# Designing a minibinder against NrnA

The target is the bacterial bifunctional oligoribonuclease and PAP phosphatase NrnA.

Target sequence: MARVLETLEMDLDLGIASMTVTEEHLRQTGASMEHTDGFIDIPRTVKGINIAMLYTQTGAKQFKLSLRSKGRVNVEKIARRFGGGGHINAAACRIEGDLETIKSRVLQAVKET

Starting minibinder: SDREDALVIVRFLRRLRKGNKSLQVLISAAPIVLIFMEKNFPPDIVKKLSEHKEKWLSGLDNAKTREEVKKVASEIIKFLQEQFGISDNE

A model of the two together, with the target as the first chain:
């Protein structure tokens, strides 16, 4: 599962840390979503990070985005922009596209929310 | 395997040390690595990790220079090398 750490990206102006689990990572490690549960704690534990984002590849151009935050940072509003939802500090959505385009759309949504 | 995961982390931290990323990126990345280690390694390794964690996190909180952050990264690398038998040339 540590290969997922290689995908770590941060936008410290927005307070975002993100990682990506590809289908290849899952095949190589036999890992499941539960192995990334530590990412939930990043906003609580790491200063300057208010939103943690995990992209999980579910198909060739299909991704699940999981979002976590703390306090008043409402990730449910972000997920709703992509047809998802959840709770203020924990939300999810599914987004179709290539990963880099998806990441750009999500970052723009954070800026506008 | 746990050793393969440790080797990936060692290589990630070596890259982080050598890179030209901002100080804030370096300070933020090391705690993320520690969280991953705590959630994914065997309990006996996690217990040994916990003996160093406060020192490492305090070092990151107080770091004012890239060299201070690189020192913490180097200590984590050395810890992993010792626990998993990883050499400098892997």
């Amino acid at each position: 599962m540590a290969r997922v750490l290689e995908t770590l990206e941060m936008d410290l102006d927005l307070g975002i840390a993100s990682m990506t689990v590809t289908e290849e990572h899952l095949r190589q490690t036999g890992a499941s979503m539960e192995h990334t549960d530590g990412f939930i704690d990043i906003p609580r534990t790491v200063k300057g990070i208010n939103i943690a984002m995990l992209y999980t590849q579910t198909g060739a151009k299909q991704f699940k985005l999981s979002l976590r935050s703390k306090g008043r940072v409402n990730v449910e509003k972000i997920a709703r922009r992509f047809g998802g939802g959840g709770h203020i500090n924990a939300a999810a959505c599914r987004i179709e596209g290539d990963l880099e385009t998806i990441k750009s759309r999500v970052l723009q949504a954070v800026k506008e929310t | 395997s746990d050793r393969e995961d440790a080797l990936v982390i060692v290589r990630f931290l070596r890259r982080l040390r050598k890179g030209n990323k901002s100080l804030q990126v370096l300070i933020s990345a090391a705690p993320i690595v520690l969280i991953f280690m705590e959630k994914n390694f065997p309990p006996d390794i996690v217990k040994k990790l916990s003996e160093h964690k406060e020192k490492w996190l305090s070092g990151l909180d107080n770091a004012k220079t890239r060299e201070e952050v690189k020192k913490v990264a180097s200590e984590i690398i050395k810890f992993l090398q010792e626990q998993f038998g990883i050499s400098d040339n892997e």

All structures and outcomes here are computed, with each verdict coming from a predicted complex and none from an experiment.

## The target's N-terminus and M10

The first mutant carries D5->I in binder helix 1, where the aspartate rests against target A2. The modelled interface deteriorates sharply, and the binder no longer has a reliable placement. This spot near the target's N-terminus may need a polar side chain, though one lost contact hardly explains so large an effect.

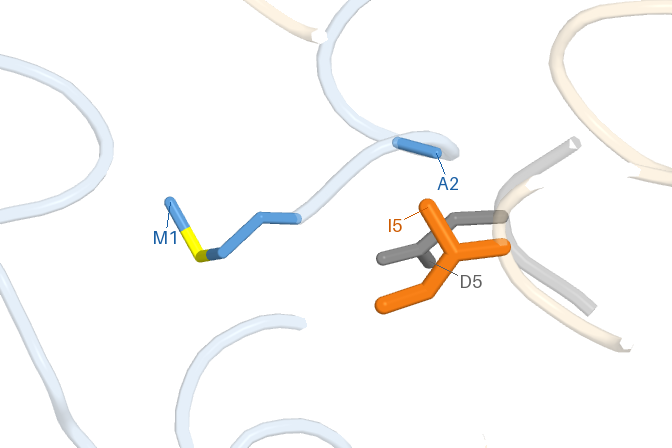
Binder D5->I beside target M1 and A2, with the old side chain gray, the new one orange and target residues blue. Only one of the repeated predictions is pictured each time, with dashes for its possible hydrogen bonds; the text follows the consensus of the predictions, so the two can differ.

Next, Q24->L and S28->P enter helix 2 together. Q24 only grazes target L12, and S28 lies against target M10. Predicted binding is essentially unchanged. L24 stays at the margin, P28 touches both M10 and I49, and binder F12 trades target L5 for L8. Proline's extra nonpolar contact may be offset by its cost to a helix. The starting design remains the parent, the design on which the next mutant is built.

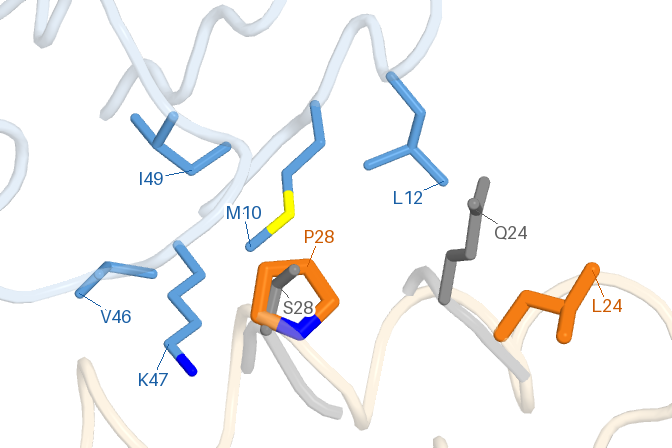
S28->P and Q24->L, with target M10, L12, V46, K47 and I49.

V25->E replaces a helix 2 valine that contacts target M10. The substitution is expected to enhance affinity. E25 keeps M10 and also reaches L12, probably because its longer stem can lie along these nonpolar residues while the carboxylate stays in water. This mutant becomes the parent.

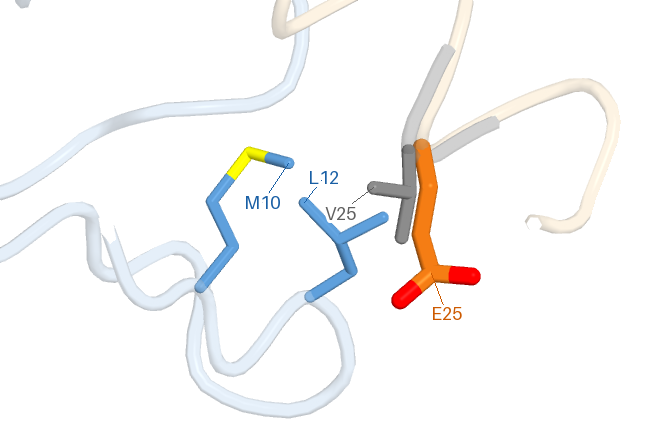
V25->E beside target M10 and L12.

## Around target I42, K47 and L12

I35->G removes a helix 2 side chain that sits against target G38, D41, I42 and T45. This is predicted to weaken binding greatly. Glycine retains only a faint touch on I42, and binder K39 loses both its contact with D37 and its salt bridge to D41. Binder I32, V33 and F36 find new contacts, but these apparently cannot make up for the missing bulk. Glycine also tends to destabilize helices.

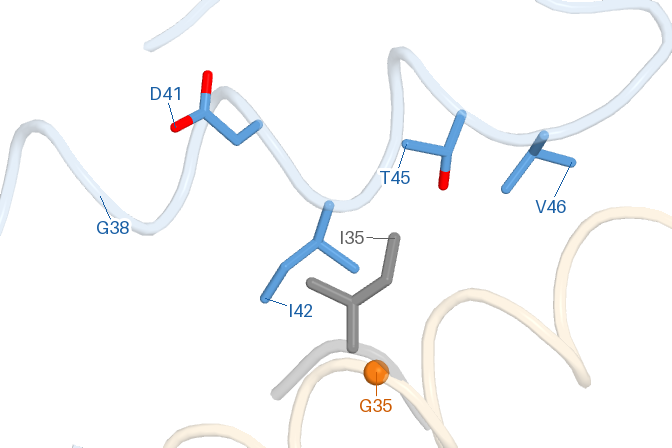
I35->G facing target G38, D41, I42, T45 and V46.

In helix 3, D61->W replaces an aspartate that forms a salt bridge with target K47. The modelled interface deteriorates. Tryptophan still leans on the lysine but cannot pair with its charge, which is the likely cost. Binder E25 also slips off M10.

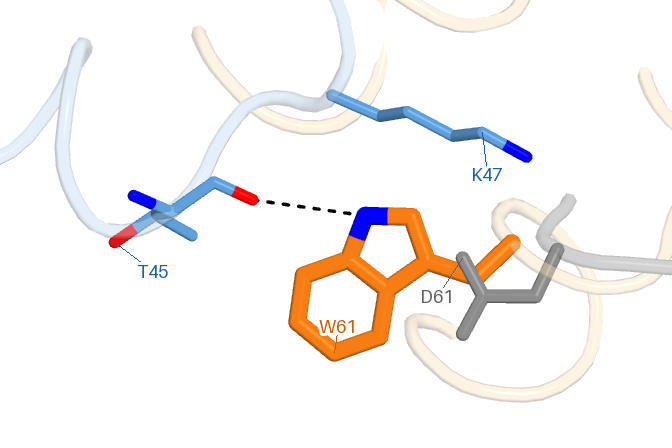
D61->W near target T45 and K47.

E25->D shortens the binder side chain that spans target M10 and L12. Reduced affinity is expected. D25 scarcely reaches either residue, and binder Q24 loses its contact with L12 in this parent. Since the charge is the same, the result suggests that reach matters at position 25.

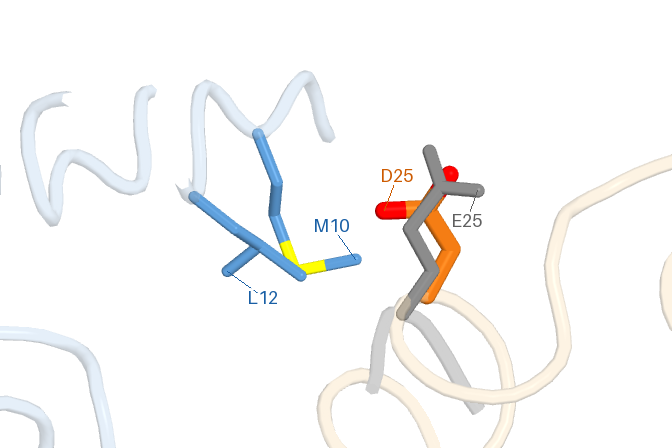
E25->D beside target M10 and L12.

## Helices 1 and 2 along the target's N-terminal segment

The next mutant combines V8->Y and S28->E. Binder V8 contacts target A2, R3 and E6, while S28 now only brushes M10, L12, V46, K47 and I49. Together they are predicted to weaken binding substantially. Y8 hydrogen bonds to R3 but leaves E6, and E28 settles against V46, G48 and I49. Binder R15 gains a salt bridge to E6, while K39 loses D37. An oversized ring or a charge among nonpolar groups could be responsible, and this pair cannot separate the two.

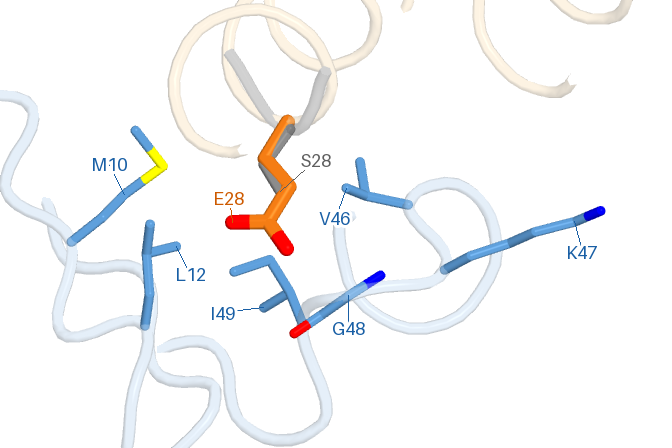
S28->E among target M10, L12, V46, K47, G48 and I49.

A29->L and F36->R both alter helix 2. A29 lightly touches target L8 and M10, and F36 lies against L5 and M19. The modelled interface deteriorates severely, leaving no trustworthy binding position. Putting a charge where an aromatic ring meets leucine and methionine is a plausible cause, although L29 may also crowd its site.

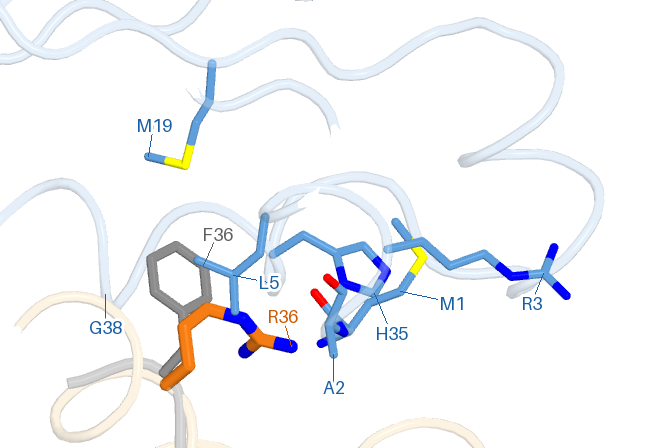
F36->R laid onto the parent's pose, with target residues including A2, L5, M19 and G38.

R15->K changes a helix 1 residue that has no consistent contact with the target in the parent. Expected affinity stays about level. The lysine makes no lasting contact either, so the two positive side chains seem interchangeable here. The parent keeps R15.

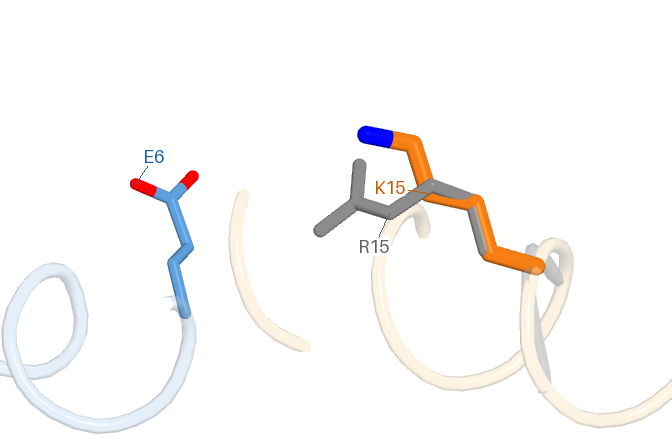
R15->K near target E6.

## The face of helix 2

S28->F and A29->D replace two small binder residues. S28 skirts the target patch around M10, V46 and I49, and A29 sits just at the edge of L8 and M10. A large loss of affinity is predicted, and the complex cannot be modelled with confidence. The ring may be too bulky, or the aspartate may be poorly hydrated beside nonpolar residues, or both.

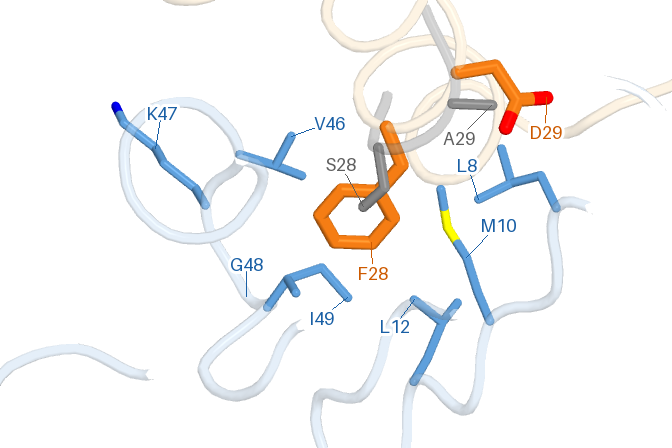
S28->F and A29->D, with target L8, M10, L12, V46 and I49.

P31->F comes paired with I35->M. Binder P31 makes glancing contact with target V46, and I35 covers G38, D41, I42 and T45. The pair is predicted to weaken binding. F31 presses more fully against V46, but M35 holds only D41 and I42. Flexible methionine may fill this site less well than branched isoleucine, although the ring at 31 could share the blame.

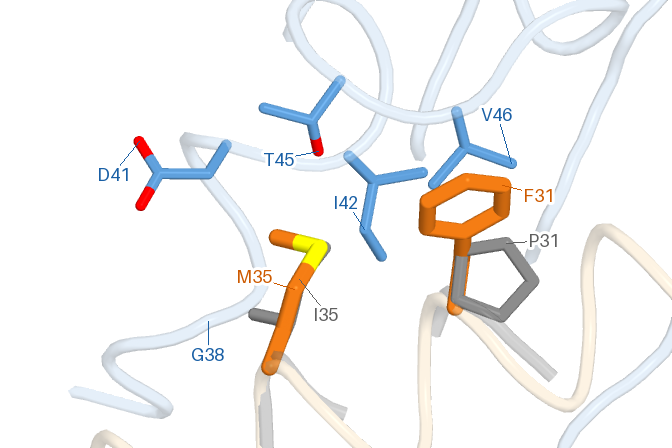
I35->M and P31->F facing target G38, D41, I42, T45 and V46.

S28->D is then tested alone, replacing the serine that loosely borders target M10, L12, V46, K47 and I49. The modelled interface deteriorates drastically, and no dependable arrangement emerges. Despite nearby K47, the site is mostly nonpolar, so a short carboxylate would probably lose water without finding a good partner.

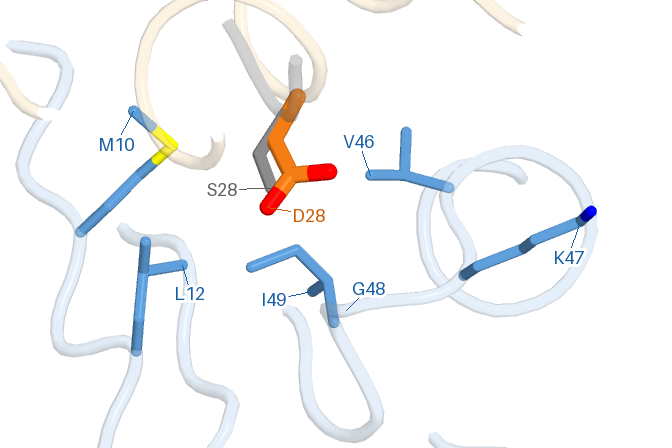
S28->D among target M10, L12, V46, K47, G48 and I49.

Another mutant joins A29->H with I35->G, changing the alanine that skims target L8 and M10 and the isoleucine over G38, D41, I42 and T45. It is expected to reduce affinity, though less than I35->G alone. G35 again nearly loses touch with the target, while H29 fits against L8 and M10. Binder I32 gains M10 and P43, and D5 hydrogen bonds to the backbone of A2, but Q24, E25 and K39 lose contacts. Histidine may partly compensate for the missing isoleucine, so position 29 need not always be tiny.

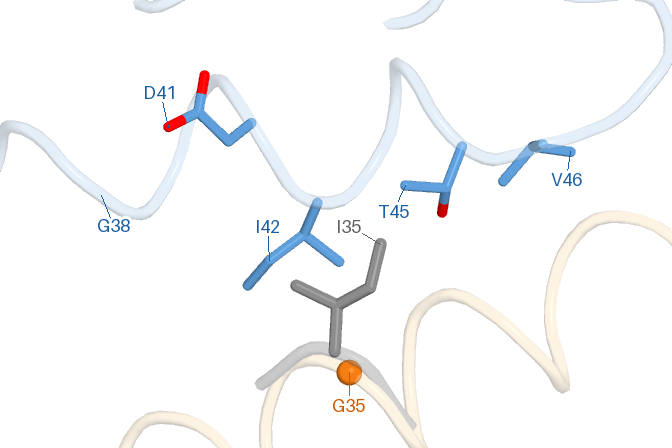
I35->G with target G38, D41, I42, T45 and V46.

I32->V trims the binder residue lying between target L8 and I42. Predicted binding weakens. Valine still touches both, but binder E25 loses M10. With one carbon fewer, the side chain probably fills this hydrophobic site less snugly.

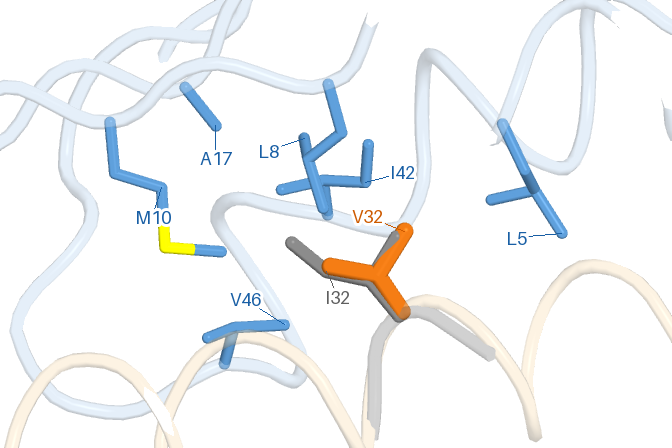
I32->V among target L5, L8, M10, A17, I42 and V46.

S28->I is made together with I76->M. The serine has only marginal contact with the target's M10, V46 and I49 patch, and I76, in helix 4, has no regular contact with the target. The modelled interface improves. I28 nestles against M10, V46 and I49, while M76 remains uninvolved. Hydrophobic filling at 28 is the likelier explanation, but neither substitution is tested alone. Both join E25 in the new parent.

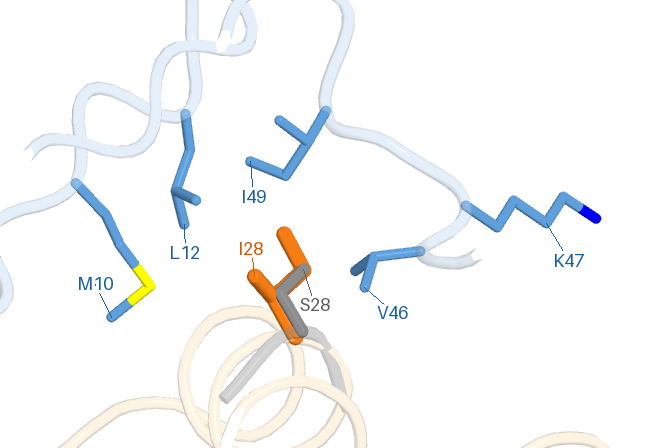
S28->I with target M10, L12, V46, K47 and I49.

## Target G38, the N-terminal helix and the M10 strand

I35->G is repeated in this parent, where the isoleucine contacts target G38, D41 and I42. Expected affinity drops steeply. G35 hardly meets I42, the salt bridge from binder K39 to D41 breaks, and binder F36 shifts from G38 toward A2 and F39. The added contact at 28 apparently cannot replace the side chain at 35.

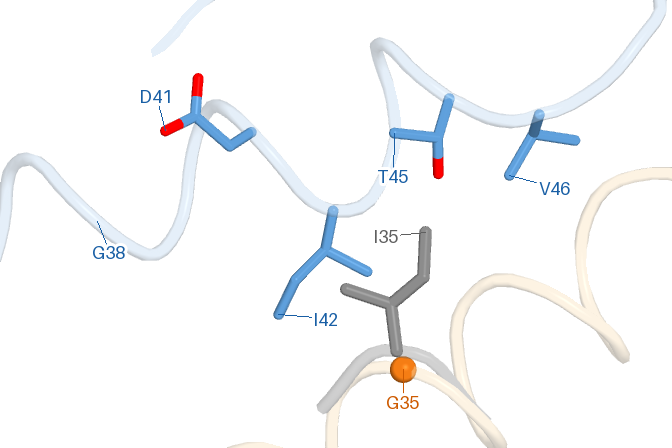
I35->G opposite target G38, D41, I42, T45 and V46.

V8->Y now appears by itself, replacing a binder valine that sits against target A2 and R3. It is predicted to weaken binding markedly. The tyrosine keeps both contacts and hydrogen bonds to E6, yet binder F12 loses E6 and F36 loses G38. The larger ring probably displaces neighbouring contacts, so a new hydrogen bond is no guarantee of a gain. This substitution could also account for the earlier decline with S28->E.

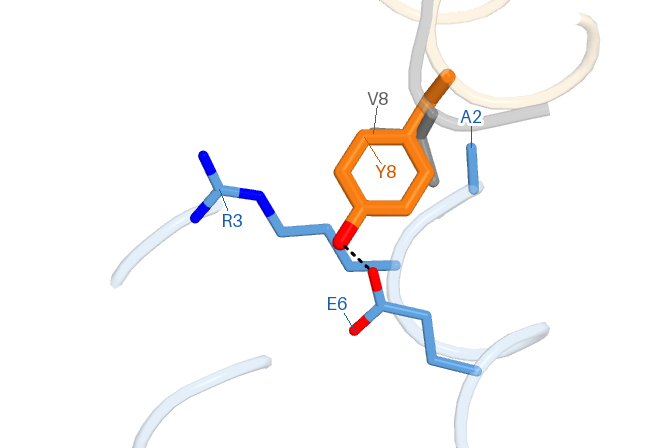
V8->Y beside target A2, R3 and E6.

E25->Q and A29->V change the binder glutamate over target M10 and L12 and the alanine at the fringe of L8 and M10. The modelled interface deteriorates. V29 makes fuller contact with L8 and M10, but Q25 loses L12 and binder F36 loses G38. Glutamine is about as long as glutamate, so either the charge also matters at 25 or branched V29 disturbs the fit.

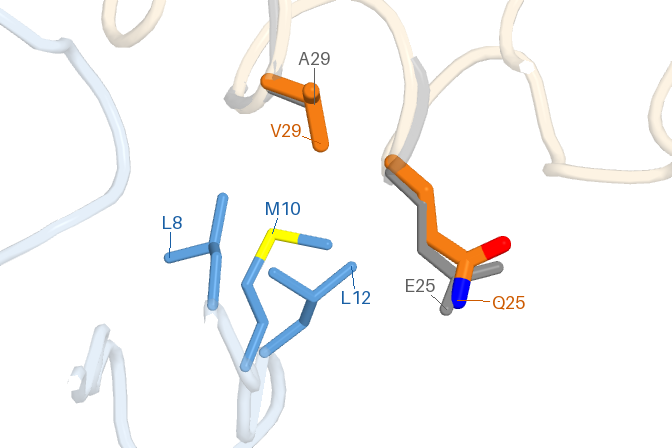
E25->Q and A29->V with target L8, M10 and L12.

## The whole interface

The best design carries V25->E, S28->I and I76->M. Its interface is modelled with confidence, and it is predicted to bind far more strongly than the starting design.

Final minibinder: SDREDALVIVRFLRRLRKGNKSLQELIIAAPIVLIFMEKNFPPDIVKKLSEHKEKWLSGLDNAKTREEVKKVASEMIKFLQEQFGISDNE

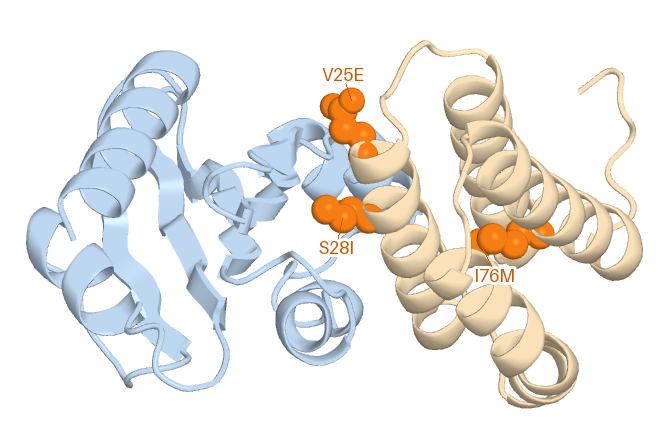
The final complex, with the target pale blue, the binder pale orange and side chains that differ from the start as orange spheres.

The predictions favor a hydrophobic face on binder helix 2. Isoleucine suits position 28 against target M10, V46 and I49, position 32 against L8 and I42, and position 35 against G38, D41 and I42. V33 and F36 cover target L5, with F36 also reaching M19. Helix 1 adds D5, a compact V8, I9 and F12 along the target's N-terminal helix.

At the edges, the models prefer glutamate at 25, long enough to span target M10 and L12, and aspartate over tryptophan at 61 near K47. Binder K39 pairs with target D41. R15 pairs with E6 in the final model, although lysine serves about equally well there in an earlier parent.

The predictions argue against shrinking positions 25, 32 or 35, or placing aspartate at 28, isoleucine at 5 or tyrosine at 8. Arginine at 36 and replacements for A29 are also suspect, but that evidence comes only from paired substitutions.